The target is subunit I of an archaeal/vacuolar-type H+-ATPase from Paenibacillus, possibly just one domain of it.

Target sequence: MSRISVQVEDLRRAIQQCEQLRQRLLQQVATVKGISARLQEWKGKSAEELRMKMERFVQGANAKISELEQRIRELEAYISRMLEADRSLGWG

Starting minibinder: MSEKEQLKKILDAIDDFIKILKKQVKKDKLSKKVKKSLKRFKKIAKELRKELKKKPKKGKLVRIEKIIYKLILGLMDILESIFKKEEKEEE

A model of the two together, with the target as the first chain:
């Protein structure tokens, strides 16, 4: 088994893991948004603090989703560069 | 909508939140500590429903509301721990 083939397989596995985490984060965001909507009429200092915590969670999760999307693009580009280099340096 | 009725709706949301987190715990290899916390939170929510059925005296609704706040915070902490664990175990 070639070194490049093993490295590409590992990178594709990493992409799949990033995609699975991204999907879970999307579901978590939907969950928190759904709970927050059901608490909109709850009033008081405690409710305000909780709404702020929920908003921070959603903002952080959305930022991570964007980071995962970028990492997937970077990994795909890296695989392309590895495959291109391997073709250039092949020794029969 | 009365304060009592509003608190009942919030407890409904807490029950749904617990159900969702229980599903997440099954999919993720989370600790026995998290599972025990979810069971404890469900018990507390059950007791709060019983207290709401009784005619509450002055100050009881405020105490119930304070416990509800802590329950939701605890559920958010569990959700955040699931997220952080998945992020760190990705290598």
């Amino acid at each position: 088994m070639s070194r490049i083939s093993v490295q590409v397989e590992d990178l594709r596995r990493a992409i799949q893991q990033c995609e699975q985490l991204r999907q879970r984060l999307l579901q978590q965001v939907a969950t928190v948004k759904g709970i927050s909507a059901r608490l909109q009429e709850w009033k008081g200092k405690s409710a305000e603090e909780l709404r702020m915590k929920m908003e921070r969670f959603v903002q952080g999760a959305n930022a991570k989703i964007s980071e995962l999307e970028q990492r997937i693009r970077e990994l795909e580009a890296y695989i392309s560069r590895m495959l291109e280099a391997d073709r250039s340096l092949g020794w029969g | 909508m009365s304060e009592k009725e509003q608190l009942k709706k919030i407890l409904d949301a807490i029950d749904d939140f617990i159900k969702i987190l229980k599903k997440q715990v099954k999919k993720d290899k989370l600790s026995k500590k998290v599972k025990k916390s979810l069971k404890r939170f469900k018990k507390i929510a059950k007791e709060l429903r019983k207290e709401l059925k009784k005619k509450p005296k002055k100050g009881k609704l405020v105490r119930i509301e304070k416990i509800i706040y802590k329950l939701i915070l605890g559920l958010m902490d569990i959700l955040e721990s699931i997220f952080k664990k998945e992020e760190k175990e990705e290598e």

All structures and binding effects described here are computed, not measured in an experiment.

What does E86Q, in the binder's third helix, do?

Result: It is predicted to improve binding. Glu86 lies against the target's Leu21 and forms a salt bridge with its Arg24. Gln86 keeps the leucine contact and trades the bridge for a hydrogen bond to target Gln28. A neutral amide may sit more comfortably than a charge beside that hydrophobic residue. This candidate becomes the parent, the design on which further mutations are made.

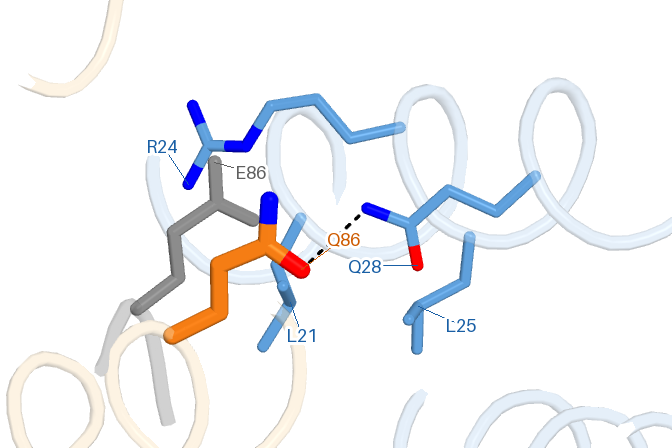
E86Q near target Leu21, Arg24, Leu25 and Gln28, with the old side chain gray, the new one orange and target residues blue. Each close-up shows one of several predicted models, with close polar atoms joined by dashes; the description keeps to bonds found in a majority of the models.

How does the parent respond to F17Y+L73A?

Result: The modelled interface deteriorates sharply, and the binder can no longer be placed reliably. In the parent, Phe17 rests on target Thr31 and Ile35, and Leu73 on target Leu50 and Lys53. Burying a hydroxyl or shortening a hydrophobic side chain could each be costly, but their effects cannot be separated here. Both mutations are dropped.

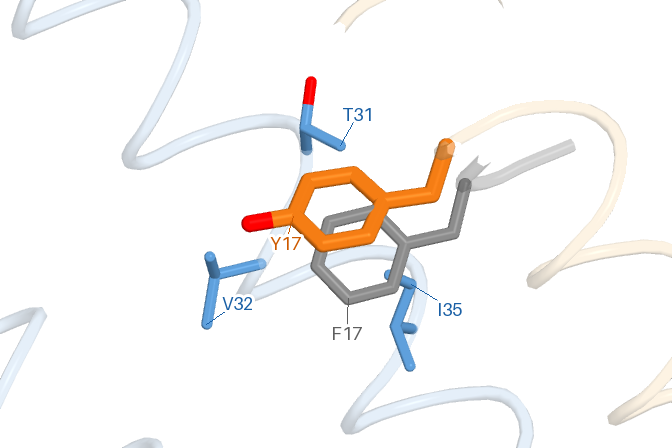
F17Y with target Thr31, Val32 and Ile35.

What happens with K9D+Y69L?

Result: Predicted binding is improved. Lys9 only grazes the target's like-charged Arg38, whereas Asp9 forms a salt bridge with it, as the binder's Asp16 loses its own. Tyr69 touches target Ser46 and Leu50 and hydrogen-bonds to Glu49; Leu69 turns instead to Trp42 and Ala47. The binder's Leu7 also reaches that tryptophan, while its Gln6 and Gln86 lose hydrogen bonds. Better charge matching, better hydrophobic cover or both may be responsible. This is the new parent.

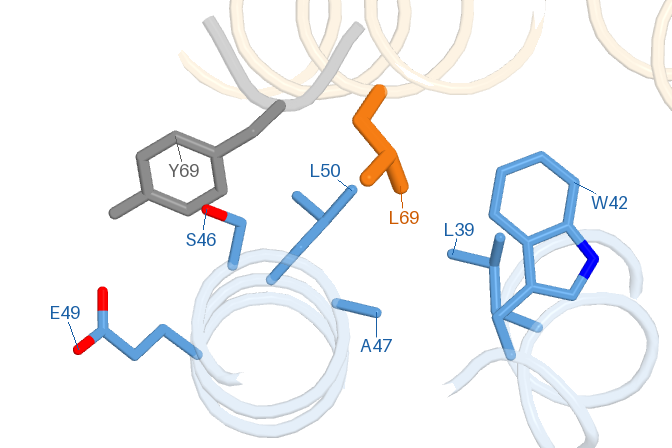
Y69L among target Leu39, Trp42, Ser46, Ala47, Glu49 and Leu50.

Does E65T+I82R make a difference?

Result: Predicted binding is essentially unchanged. Thr65 leans on target Trp42 just as Glu65 does. Ile82 has only a glancing contact with target Gln28, and Arg82 brings a positive charge close to target Arg24. That could be repulsive, but the pair shows no net cost. The parent stays.

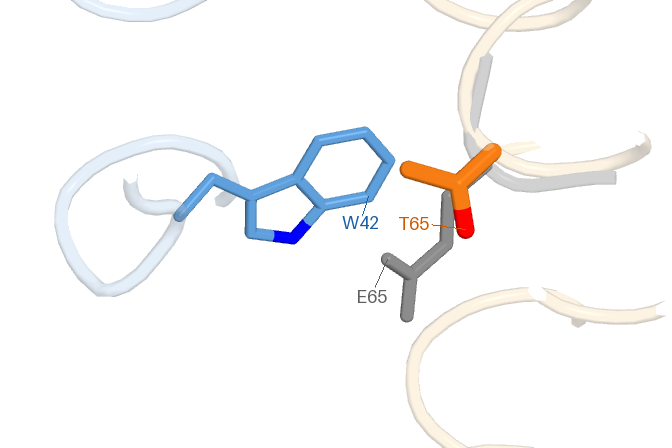
E65T beside target Trp42.

What about F17L+L69R?

Result: The pair is predicted to impair binding severely. The binder's Leu17 still meets target Thr31 and Ile35, with a smaller side chain. Arg69 stays against target Trp42 and Ala47 and adds hydrogen bonds to Ser46 and the Lys43 backbone, while the binder's Asp9 loses its salt bridge. The new bonds may not repay the loss of an aromatic ring or the placing of a charge on a hydrophobic patch. Neither mutation is kept.

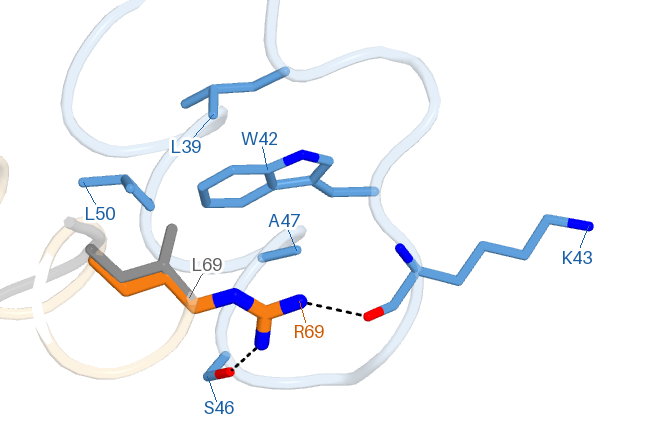
L69R with target Leu39, Trp42, Lys43, Ser46, Ala47 and Leu50.

How does I20M+E65R fare?

Result: The modelled interface improves. Ile20 touches target Gln27 and Thr31; the longer, more flexible Met20 keeps Thr31 and shifts to Gln28. Arg65 lies against target Trp42, as the glutamate does. The binder's Gln86 regains its hydrogen bond to Gln28, and its Asp28 loses a salt bridge to target Arg24. Methionine may fit better, and arginine can interact favorably with an aromatic ring, but neither is tested alone. Both go forward in the new parent.

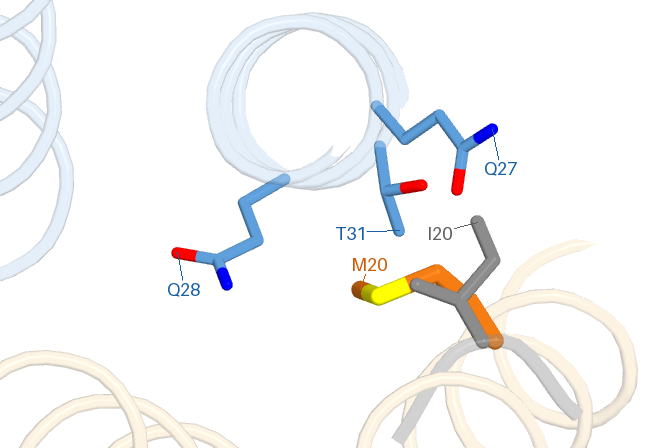
I20M beside target Gln27, Gln28 and Thr31.

What is the effect of R65Y+Q86M?

Result: Predicted binding stays about level. Tyr65 preserves the contact with target Trp42. Met86 gives up the hydrogen bond to target Gln28 and spreads across Leu21, Arg24 and Leu25. Extra nonpolar contact may offset the lost bond, which would fit a site that accepts different uncharged side chains. The parent is retained.

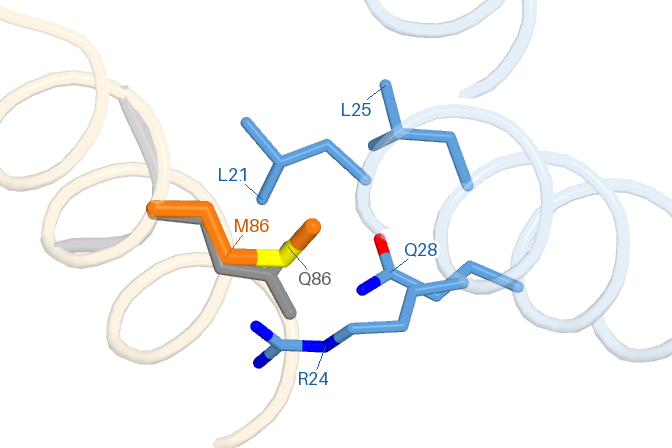
Q86M with target Leu21, Arg24, Leu25 and Gln28.

Where does R65K+L73N lead?

Result: The modelled interface is no better or worse. Lys65 takes over the contact with target Trp42. Asn73 still touches target Leu50 and now hydrogen-bonds to Lys53, which loses its salt bridge with the binder's Glu80. Position 73 apparently tolerates a polar residue that can engage the lysine. The mutations are not adopted.

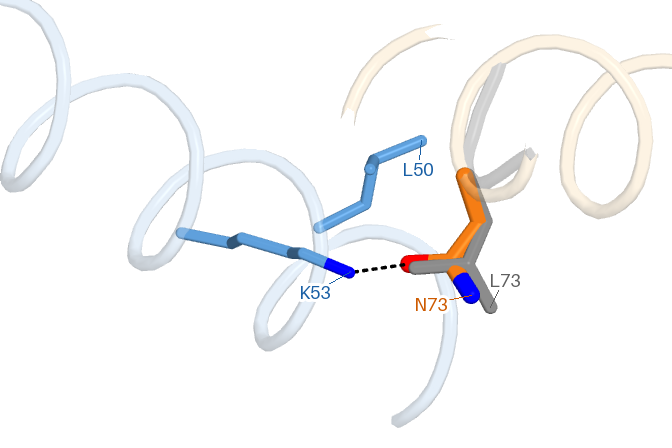
L73N beside target Leu50 and Lys53.

What comes of I72Y+L73F?

Result: There is little change in predicted binding. Ile72 sits among target Ile35, Leu39 and Leu50; Tyr72 exchanges Leu39 for Met54. Phe73 keeps the leucine's contacts with target Leu50 and Lys53 and adds Glu49. The rings seem to fit, but the binder's Asp9 and Ala13 pack less against target Arg38, perhaps cancelling any gain. The parent stands.

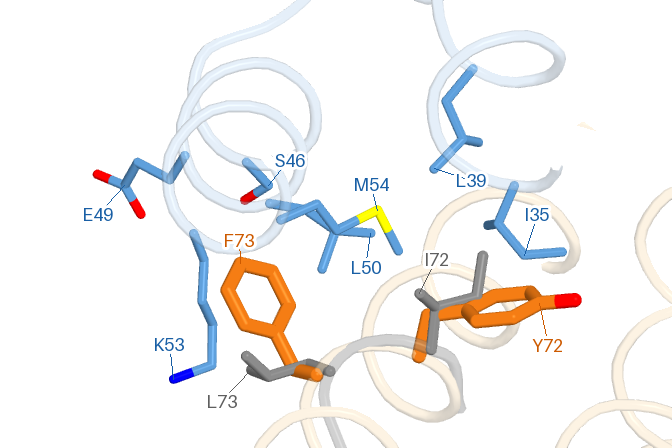
I72Y and L73F among target Ile35, Leu39, Ser46, Glu49, Leu50, Lys53 and Met54.

How does Q24E+R65K compare with the parent?

Result: Predicted binding is about the same. The binder's Gln24 hydrogen-bonds to target Gln27, Gln28 and the backbone of Arg24. Glu24 keeps the Gln28 bond and replaces the others with a salt bridge to that arginine, while Lys65 stays on target Trp42. This looks like an even exchange of polar interactions, and it is not carried forward.

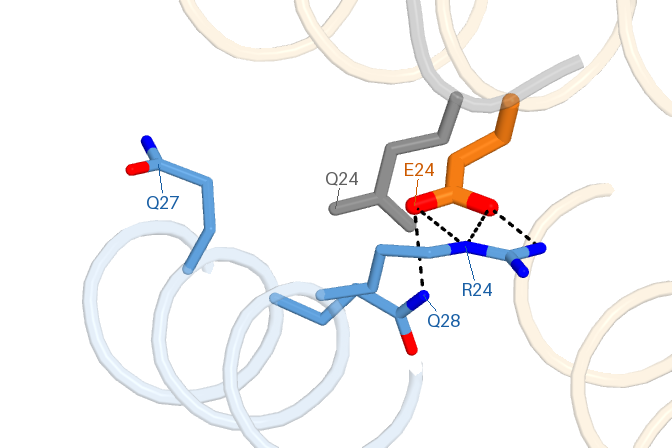
Q24E with target Arg24, Gln27 and Gln28.

What does L69I do?

Result: It leaves predicted binding effectively unchanged. Leu69 touches target Leu39, Trp42 and Ala47 in this parent, and Ile69 swaps Leu39 for Ser46. Either branching pattern seems able to cover the patch beside the tryptophan. Leucine stays.

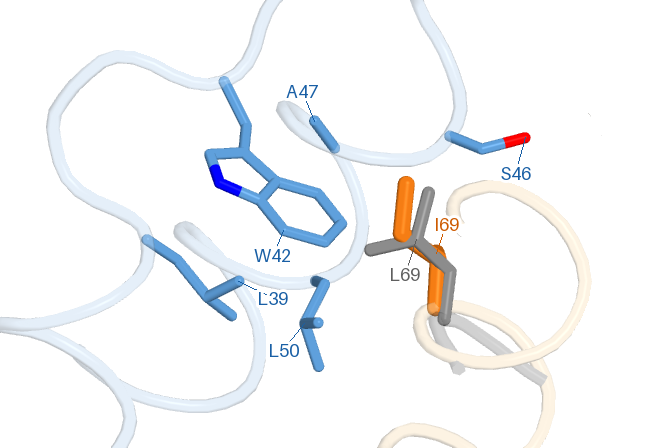
L69I among target Leu39, Trp42, Ser46, Ala47 and Leu50.

And I72L?

Result: The modelled interface holds steady. Leu72 meets the same target residues as Ile72, namely Ile35, Leu39 and Leu50. Hydrophobic character probably matters more here than exact shape. The parent keeps its isoleucine.

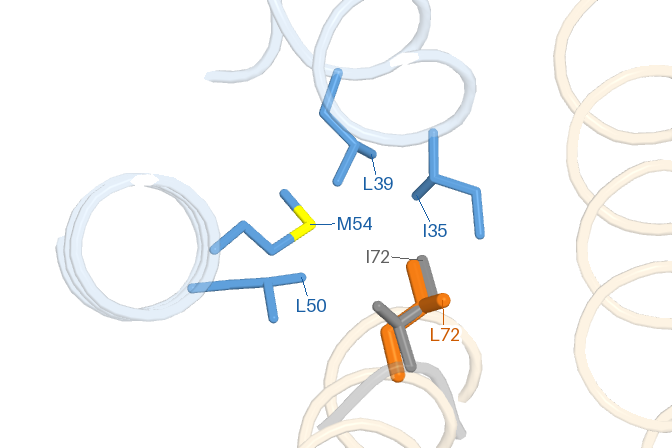
I72L with target Ile35, Leu39, Leu50 and Met54.

What happens with R65K by itself?

Result: No clear effect on binding is predicted. Both side chains are long and positively charged, and both lie against target Trp42, so arginine's guanidinium group appears to offer no special advantage over lysine. Arg65 remains.

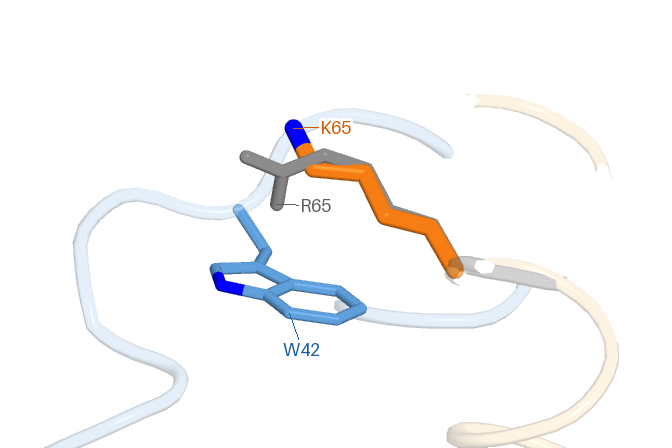
R65K beside target Trp42.

How does D9Q play out?

Result: Predicted binding hardly moves. Gln9 replaces the aspartate's salt bridge to target Arg38 with a hydrogen bond, and the binder's Ala13 shifts from Arg38 to Ile35. A neutral polar partner seems to serve the arginine about as well as an acidic one. Asp9 is retained.

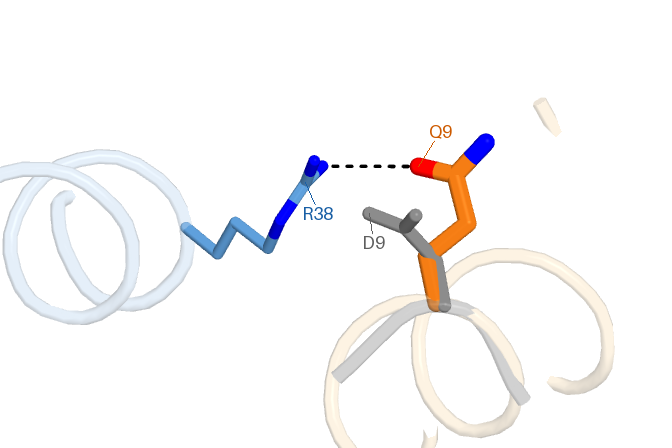
D9Q beside target Arg38.

Does A13Q change anything?

Result: The modelled interface is comparable to the parent's. Ala13 touches target Arg38, and the longer Gln13 also reaches Ile35. There appears to be room for a larger side chain, though the added contact brings no evident reward. Alanine stays.

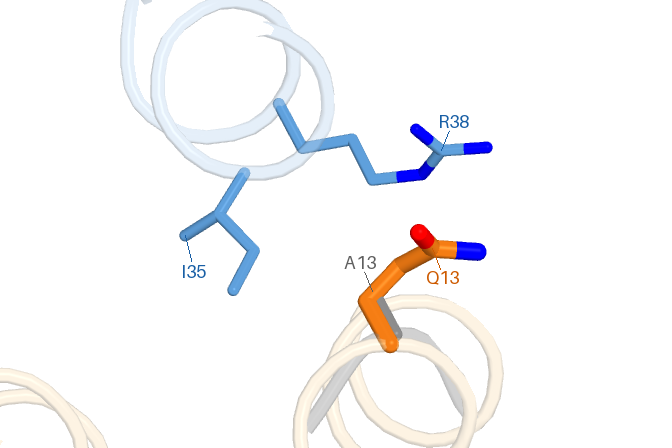
A13Q with target Ile35 and Arg38.

What follows from F17L+R65Y?

Result: Predicted binding is reduced. The binder's Leu17 keeps its contacts with target Thr31 and Ile35, and Tyr65 lies on target Trp42 and adds a hydrogen bond to the Lys43 backbone. The binder's Leu69 slips away from target Leu39, but the contacts alone explain little. R65Y was tolerated alongside Q86M, whereas both candidates with F17L lose ground, so suspicion falls on the missing phenyl ring, without proof. The pair is discarded.

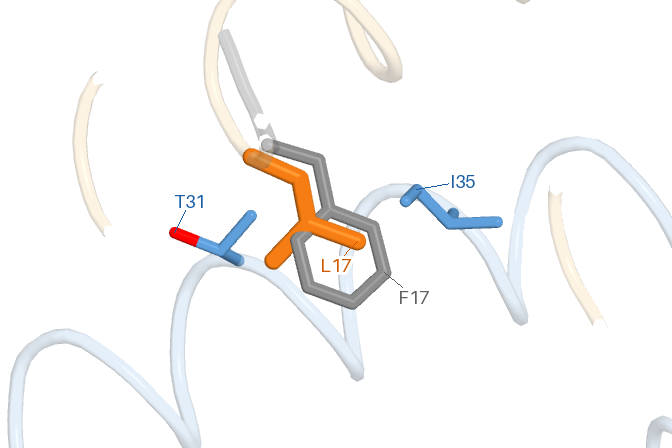
F17L beside target Thr31 and Ile35.

The best design overall carries K9D+I20M+E65R+Y69L+E86Q. Its predicted binding is far better than that of the starting design, and its interface is modelled with confidence.

Final sequence: MSEKEQLKDILDAIDDFIKMLKKQVKKDKLSKKVKKSLKRFKKIAKELRKELKKKPKKGKLVRIRKIILKLILGLMDILESIFKKQEKEEE

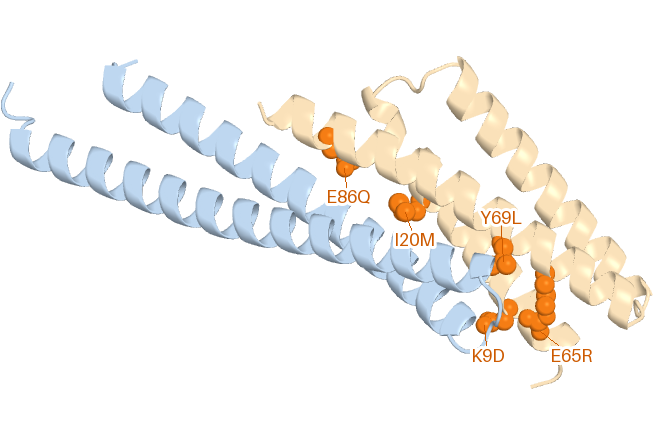
The final complex, with the target pale blue, the binder pale orange and side chains that differ from the start shown as orange spheres.

For this target, the predictions favor a hydrophobic strip along the binder's first and third helices, bordered by polar residues. The binder's Leu7, Ile10, Ile68 and Leu69 gather around target Trp42. Its Phe17 covers target Thr31 and Ile35, with Met20 alongside, and Ile72 meets target Ile35, Leu39 and Leu50. Further along, the binder's Met76, Leu79 and Phe83 all contact target Phe57, although these positions were never varied.

The predictions support keeping phenylalanine at binder position 17, leucine or isoleucine at 69 and 72, and an uncharged residue such as glutamine at 86. At the borders, aspartate or glutamine at 9 suits target Arg38, and glutamine or glutamate at 24 suits the area around target Arg24 and Gln28. The binder's Asp77 and Glu80 pair with target Lys53, and its Glu90 with target Lys64. Binder positions 13, 65 and 73 appear more permissive.

The changes to be wary of are replacing Phe17, putting arginine at 69 and cutting 73 back to alanine, though each was seen only in combination with another mutation. Extra hydrogen bonds, salt bridges or bulk do not by themselves promise better predicted binding.